A nanobody against a bacterial response regulator, one replacement at a time

The target is a two-component system response regulator from Enterobacteriaceae, part of a signaling pathway bacteria use to respond to their surroundings. The binder is a nanobody, a single antibody domain. Each verdict below condenses how a structure prediction model views the interface; the structures and outcomes are computed, and nothing was measured in a laboratory. Residues are numbered sequentially along each chain shown.

Target sequence: MKLLIVEDEKKTGEYLTKGLTEAGFVVDLADNGLNGYHLAMTGDYDLIILDIMLPDVNGWDIVRMLRSANKGMPILLLTALGTIEHRVKGLELGGG

Starting nanobody sequence: EVQLVESGGGLVQAGGSLRLSCVASGITIENNVLAWYRQPPGNERDWVATIVDDSTYYADSVKGRFTVSRDNAKNTLYLQMNSLEPEDTATYYCWDGDNDIWGQGTLVTVSS

Predicted structure:
């Protein structure tokens, strides 16, 4: 199972990467939103873990652009604005 | 053939303004994630600005001075740079994130 983490905060990104790798996942880390978008468009990921609050592009714009390009993998959003994240991601992840 | 070509760079005095253009051919840039980057002499390439539809994002160092925009009819991405400072001296590159295409760059030199 191959995961992409998009997170600009170094400690958080390294923590998530270490924990998920130790859990047996193959993990790629993008430390900015634009690189995360590029990897998501070109890679074969089973799940994306995405920080909404990225300085170079909002995570909601990334989600919209990926879905417009028919990238249908689940996306788990990490955000301080949980209510917006919960509505969108609950439908996409849980609507299965 | 798909390419991005930047233009509009040059020598400008501090406090001056420049408008960079990035013309796309072989693709349409409408609905793409587009960005400007810059590479100061002897340094790494740094993110400057992003445009996605009507949303724009800027690095802290350029907020309030630079404006990114696009003209879909001309298939062109712009960067309006005002109140230029010597620290803005760099080669400026445009990037299309949907196609992973970079331009060749245009040099901006800001003299004091």
């Amino acid at each position: 199972m191959k995961l992409l983490i998009v997170e600009d905060e170094k400690k958080t990104g390294e923590y998530l990467t270490k924990g998920l790798t130790e859990a047996g996942f193959v993990v790629d880390l993008a430390d900015n939103g634009l690189n995360g978008y590029h990897l998501a468009m070109t890679g074969d990921y089973d799940l994306i873990i995405l920080d909404i609050m990225l300085p170079d592009v909002n995570g909601w714009d990334i989600v919209r652009m990926l879905r417009s390009a028919n990238k249908g993998m689940p996306i788990l959003l990490l955000t301080a604005l949980g209510t917006i994240e919960h509505r969108v991601k609950g439908l996409e992840l849980g609507g299965g | 053939e798909v390419q991005l070509v930047e233009s509009g760079g040059g020598l400008v005095q501090a406090g001056g303004s420049l408008r960079l253009s990035c013309v796309a051919s072989g693709i349409t840039i409408e609905n793409n994630v587009l960005a400007w980057y810059r590479q100061p002499p002897g340094n790494e390439r740094d993110w400057v600005a992003t445009i996605v539809d009507d949303s724009t994002y800027y690095a802290d160092s350029v907020k309030g001075r630079f404006t990114v925009s696009r003209d879909n009819a001309k298939n062109t991405l712009y960067l309006q740079m005002n109140s230029l400072e010597p620290e803005d001296t760099a080669t400026y590159y445009c990037w299309d994130g949907d196609n992973d295409i970079w331009g060749q760059g245009t040099l901006v030199t800001v003299s004091s």

In the predicted complex, the nanobody sits over two helical stretches of the target and the loop between them. Its CDR3 faces the first helix: W95 lies against the target's L34 and H38, D98 hydrogen-bonds to Y37, and D100 rests on H38. CDR1 contributes V33, which contacts the target's Y37 and M65. CDR2 covers the loop and the second helix. There T50 hydrogen-bonds to the backbone of D56, V52 sits against D61 and M65, D53 forms a salt bridge with R64, and Y57 covers D56, V57 and N58 while hydrogen-bonding to D61 and the backbone of N58. Two framework residues, Y37 and W47, also reach the target's L34, and W47 extends to P55 and D56. Replacements are made on the working design, meaning the best one so far by the calculation.

The first variant is T50N + D98S. In the nanobody, T50 holds the backbone of the target's D56, and D98 hydrogen-bonds to Y37 and lies against it. The variant is strongly disfavored by the calculation, and the working design stays as it was. Neither new residue is placed with confidence. A likely factor is that serine is smaller than aspartate and uncharged, so it may hold Y37 less well, but the two changes cannot be separated.

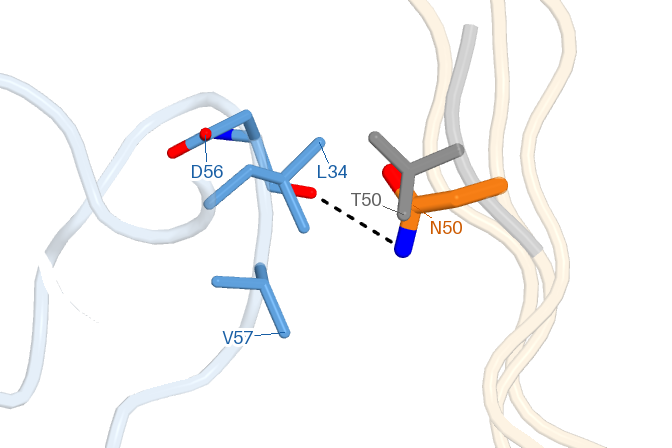
T50N in CDR2 near the target's L34, D56 and V57, with the old side chain in gray, the new one in orange and the target's residues in blue. Here and below, any dashes link polar atoms that lie close in one sampled model; the description keeps to bonds found in a majority of the models.

Next comes V52A + D100R. V52 fills the space beside the target's D61 and M65, while D100 rests on H38. The variant is far inferior by the score and is set aside. The model gives no dependable position for either replacement. Alanine offers less nonpolar surface than valine, and arginine reverses the charge at position 100; either could plausibly contribute.

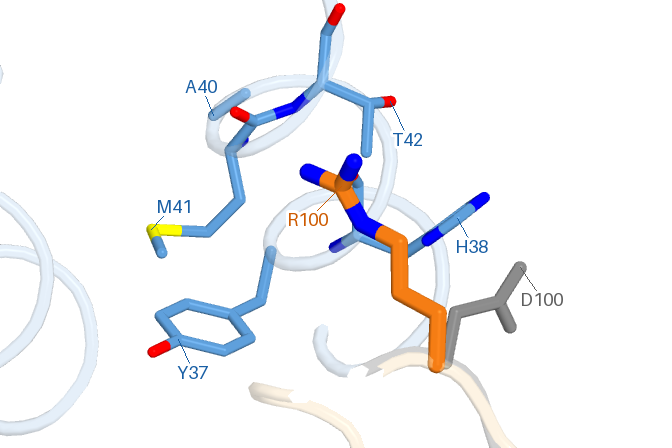
D100R in CDR3, laid onto the earlier design's pose, near the target's Y37, H38, A40, M41 and T42.

D53N + D100G changes the residue that forms the salt bridge with the target's R64, together with the one resting on H38. This variant is predicted to be harmful, and the working design is kept. N53 now hydrogen-bonds to D61, G100 has no steady contact, and the whole pose shifts. The backbone of the nanobody's N31 gains a hydrogen bond to R64, and V33 moves from Y37 toward R64 and S68, while W47 loses P55 and D56. Asparagine has no charge to pair with arginine, which may be part of the cost.

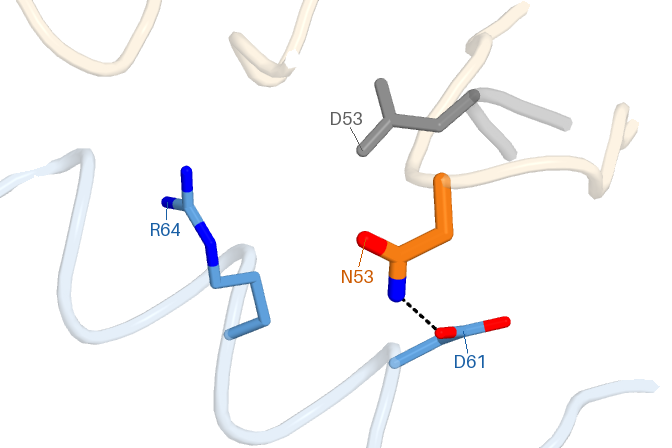
D53N in CDR2 near the target's D61 and R64.

Y57->L is a single replacement, so its effect can be read directly. Y57 covers the target's D56, V57 and N58 and hydrogen-bonds to D61 and to the backbone of N58. The calculation strongly disfavors the leucine, and Y57 remains. L57 has no confidently predicted contacts. Leucine is nonpolar and its side chain cannot form hydrogen bonds, a probable reason for the loss.

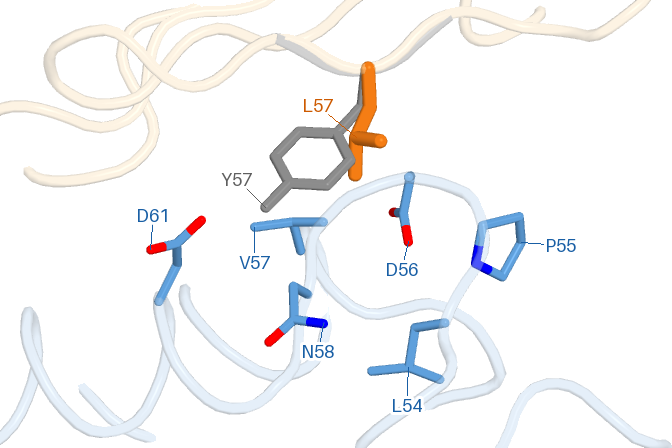
Y57L in CDR2, laid onto the earlier design's pose, near the target's L54, P55, D56, V57, N58 and D61.

N31T + Y57F returns to the same tyrosine, this time keeping the aromatic ring but removing the hydroxyl. N31, in CDR1, makes only marginal contact with the target's M65. The variant is inferior by the score, though not by as wide a margin as the leucine, and it is not carried forward. Neither new residue settles into a reliable position. Phenylalanine cannot make tyrosine's side-chain hydrogen bonds, which may matter here, although the change at N31 clouds the comparison.

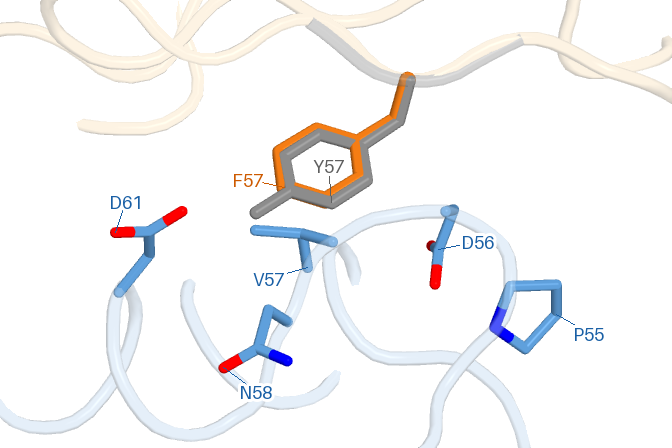
Y57F in CDR2, laid onto the earlier design's pose, near the target's P55, D56, V57, N58 and D61.

N32L + G97K alters two residues at the edge of the contact: N32 in CDR1 grazes the target's M65, and G97 in CDR3 grazes Y37. The pair is predicted to be very harmful, so both original residues stay. The predicted placement of both is uncertain. One possible reason is that lysine brings a charge to a spot beside an aromatic ring, but the leucine may be equally to blame.

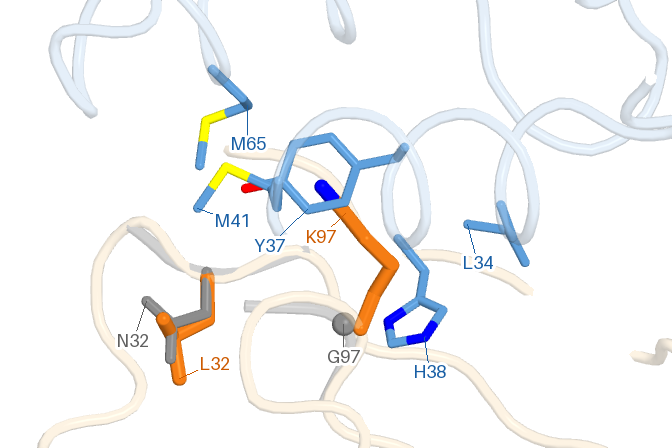
G97K and N32L, laid onto the earlier design's pose, near the target's L34, Y37, H38, M41 and M65.

T50H + D100L revisits two positions, the threonine bound to the backbone of the target's D56 and the aspartate on H38. By the score this variant is far inferior, and the working design is unchanged. Neither H50 nor L100 is modelled with confidence. Histidine is considerably larger than threonine, so crowding at position 50 is a reasonable suspicion, but only that.

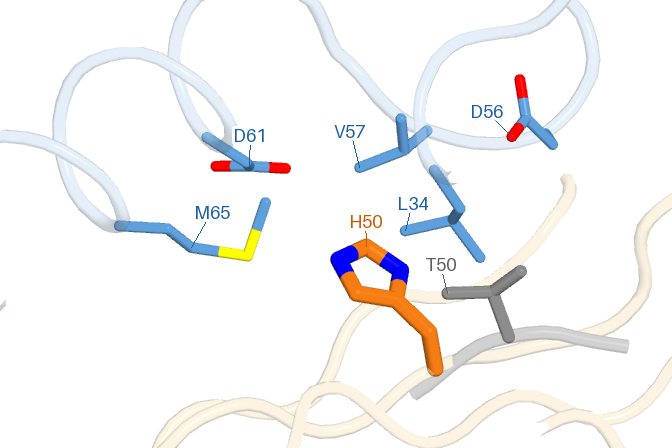
T50H in CDR2 near the target's L34, D56, V57, D61 and M65.

N31H + Y57R pairs the marginal CDR1 residue with the tyrosine that covers the target's loop. This variant is favored by the calculation and becomes the working design. H31 still makes only slight contact with M65. R57 gives up the hydrogen bonds to D61 and N58 but keeps its contact with D56, V57 and N58, and its side chain hydrogen-bonds to the backbone of L54. The nanobody's T50 also gains contact with V57. Arginine is long and polar enough to cover the loop and still hydrogen-bond, which may help, though H31 could share the credit.

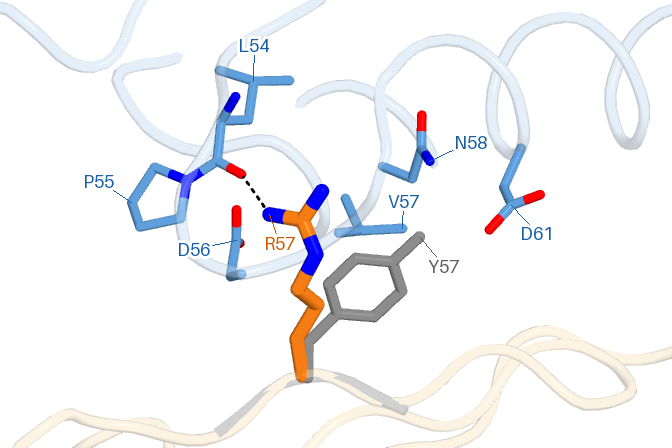
Y57R in CDR2 near the target's L54, P55, D56, V57, N58 and D61.

V33P + R57Y restores the tyrosine and changes the CDR1 valine that touches the target's Y37 and M65. The variant is disfavored, and the working design keeps V33 and R57. P33 makes the same contacts as the valine, and Y57 recovers its original set, including the hydrogen bonds to D61 and the backbone of N58. T50 trades V57 for L34. These contacts do not explain the drop.

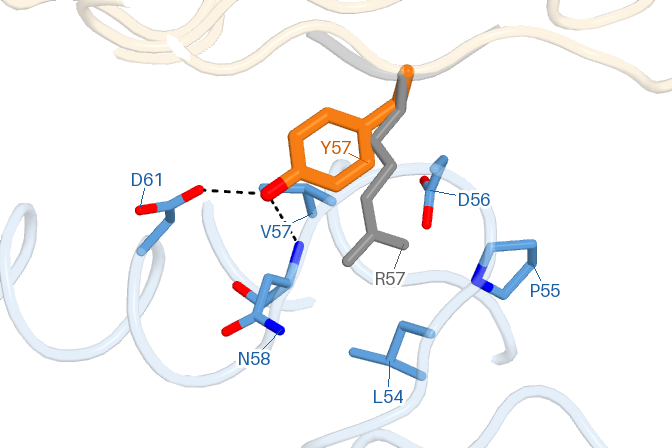
R57Y in CDR2 near the target's L54, P55, D56, V57, N58 and D61.

V33W + D98Y puts large aromatic residues at two positions facing the target's Y37: V33, which also touches M65, and D98, which hydrogen-bonds to that tyrosine. The calculation places this variant far below the working design, which is retained. No trustworthy contacts emerge for either residue. Tryptophan is much bulkier than valine and may not fit, while the loss of the aspartate's charge is another candidate.

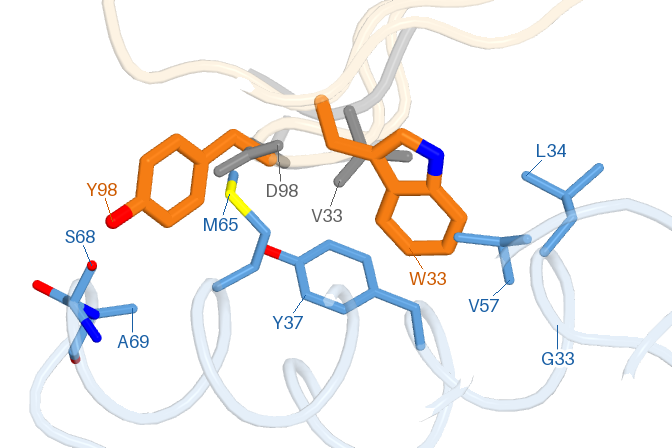
V33W and D98Y near the target's G33, L34, Y37, V57, M65, S68 and A69.

G97->L stands alone. The glycine, in CDR3, has only slight contact with the target's Y37. The replacement is superior by the score and joins the working design. L97 now rests against both L34 and Y37, while the neighboring W95 gives up its contact with L34. The likely benefit is a nonpolar side chain where there was none, set against leucine and an aromatic ring.

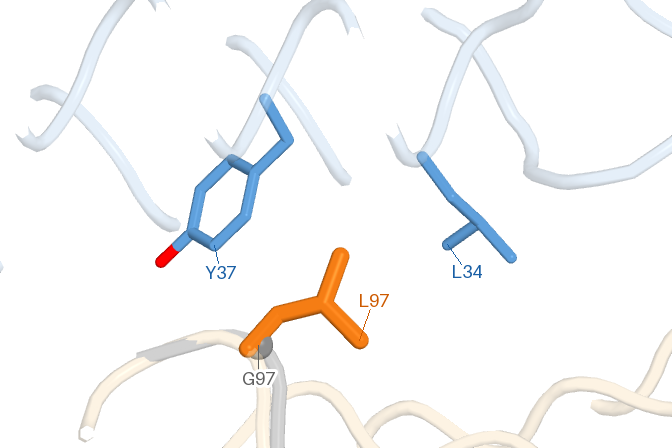
G97L in CDR3 near the target's L34 and Y37.

D100->S isolates the CDR3 aspartate that rests on the target's H38. The change is predicted to be harmless, with no real difference from the working design, so D100 is kept. S100 makes only light contact with H38 and T42. The result suggests that the negative charge is not essential here.

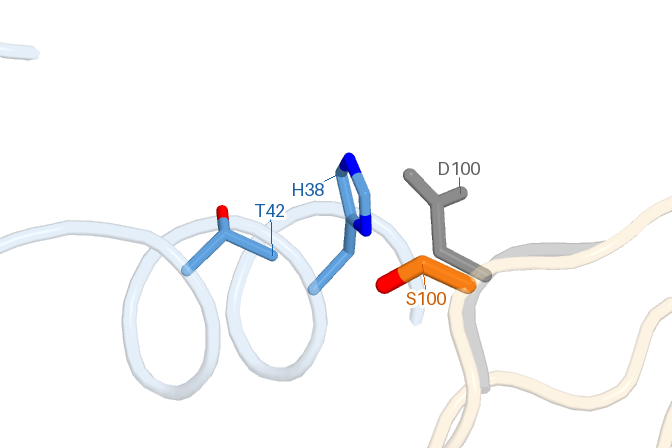
D100S in CDR3 near the target's H38 and T42.

L97F + D98G changes neighbors in CDR3: the leucine against the target's L34 and Y37, and the aspartate hydrogen-bonded to Y37. The variant is heavily disfavored, and both residues stay as they were. The model commits to no position for F97 or G98. Glycine has no side chain with which to replace the aspartate's hydrogen bond, a plausible cost, but the phenylalanine is not cleared.

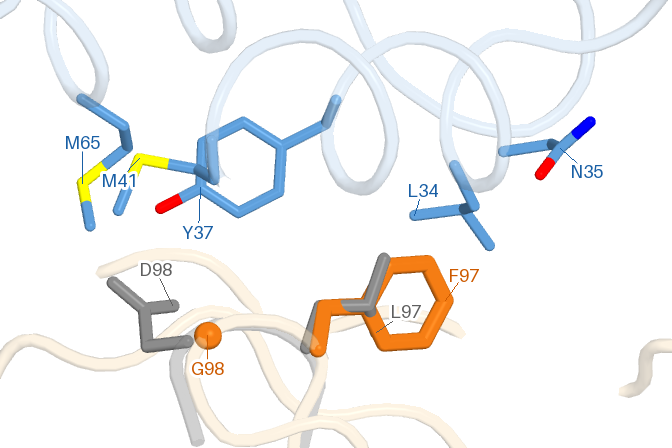
L97F and D98G in CDR3 near the target's L34, N35, Y37, M41 and M65.

S55->R is another single replacement. In the working design, S55 in CDR2 hydrogen-bonds to the target's D61. The arginine is predicted to be severely harmful, and S55 remains. Yet R55 forms a salt bridge with the same D61, an interaction that looks attractive on paper. The contacts do not account for the result; the much larger side chain may cost more than the new charge pair returns.

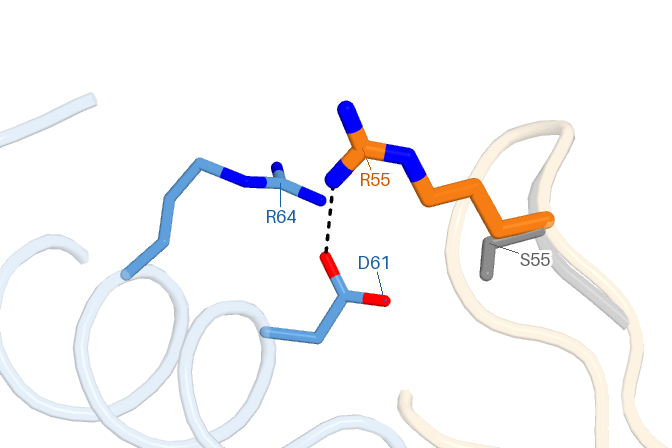
S55R in CDR2 near the target's D61 and R64.

R57V + L97H alters the arginine that covers the loop and hydrogen-bonds to the backbone of the target's L54, along with the leucine on L34 and Y37. This variant is far inferior by the score and is dropped. Neither replacement is confidently positioned. Valine is short and cannot form a side-chain hydrogen bond, while histidine is more polar than leucine; the pair does not reveal which matters more.

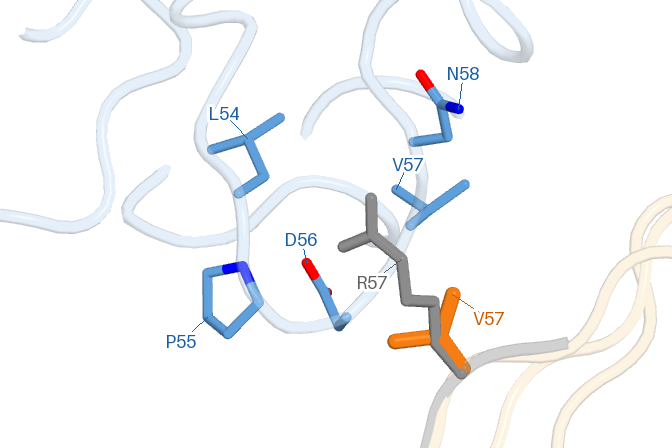
R57V in CDR2, laid onto the earlier design's pose, near the target's L54, P55, D56, V57 and N58.

N32T + R57Y brings the tyrosine back a second time, now with a change to the CDR1 asparagine that grazes the target's M65. The combination is favored, and it becomes the working design. T32 still contacts M65 only lightly. Y57 again covers D56, V57 and N58, hydrogen-bonding to the backbone of N58 and to the side chains of N58 and D61, while T50 loses V57. The richer hydrogen bonding may help, but the same tyrosine came with a drop when paired with V33P, so its share of the gain is uncertain.

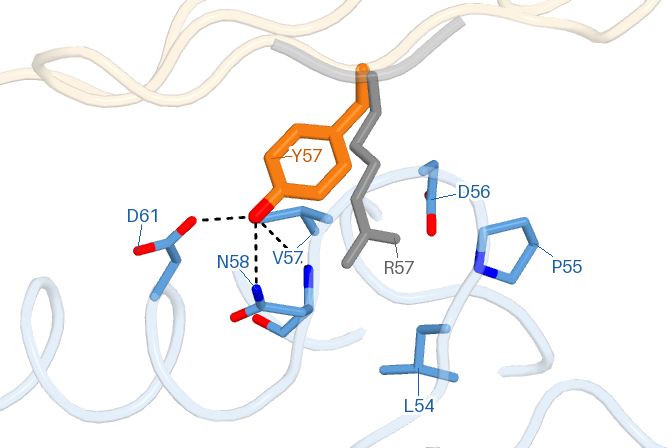
R57Y in CDR2 near the target's L54, P55, D56, V57, N58 and D61.

V52W + D53E enlarges the valine beside the target's D61 and M65 and lengthens the aspartate that pairs with R64. The calculation sees the variant as roughly equal to the working design, which therefore stands. W52 keeps the valine's contacts and adds R64, while E53 loses any steady contact. The added aromatic surface may offset the lost salt bridge.

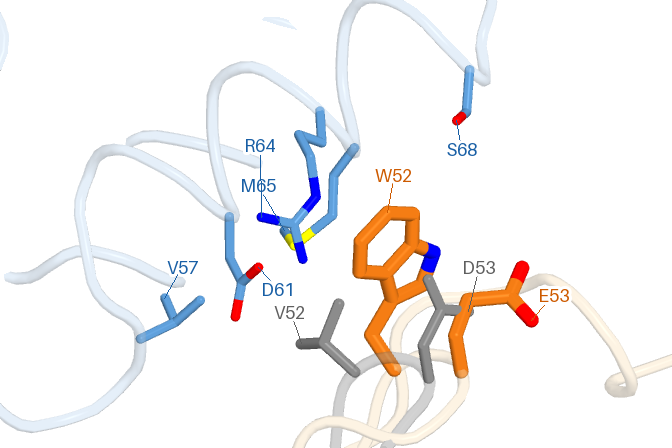
V52W and D53E in CDR2 near the target's V57, D61, R64, M65 and S68.

The best design overall is thus the one carrying H31, T32 and L97, with Y57 as in the starting sequence. It is predicted to be far superior to the start, and its modelled interface is confident.

Final nanobody sequence: EVQLVESGGGLVQAGGSLRLSCVASGITIEHTVLAWYRQPPGNERDWVATIVDDSTYYADSVKGRFTVSRDNAKNTLYLQMNSLEPEDTATYYCWDLDNDIWGQGTLVTVSS

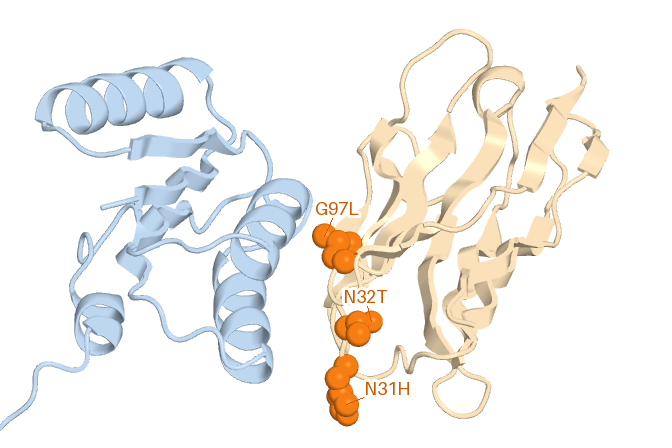
The whole final complex, with the target in pale blue, the binder in pale orange and the side chains that differ from the start shown as orange spheres.

Taken together, the predictions favor a binder that meets this target's L34 and Y37 with a nonpolar side chain from CDR3. Leucine at position 97 is the clearest gain, because it was tested alone; lysine, phenylalanine and histidine there all appeared in losing pairs. Next to it, D98 is best left in place, since serine, tyrosine and glycine each came with a large drop, though never alone. Position 100 is more tolerant: serine does as well as aspartate, while arginine, glycine and leucine arrived in variants that fell.

Over the target's loop, position 57 wants a side chain that can both cover D56, V57 and N58 and form hydrogen bonds. Tyrosine and arginine each appear in favored designs, whereas leucine alone is strongly disfavored, and phenylalanine and valine fell in company. T50 and V33 are safest unchanged, as every variant altering them lost, always with a second change present. S55 should stay small: arginine fails there by itself despite its salt bridge with D61.

Near the second helix, V52 and D53 allow some exchange, at least as the tryptophan and glutamate pair, but alanine at 52 and asparagine at 53 came with losses. Positions 31 and 32 touch the target only lightly, yet histidine and threonine there accompany the gains, for reasons the contacts do not show. The general caution is to avoid trading a well-placed side chain for one that merely promises a stronger interaction.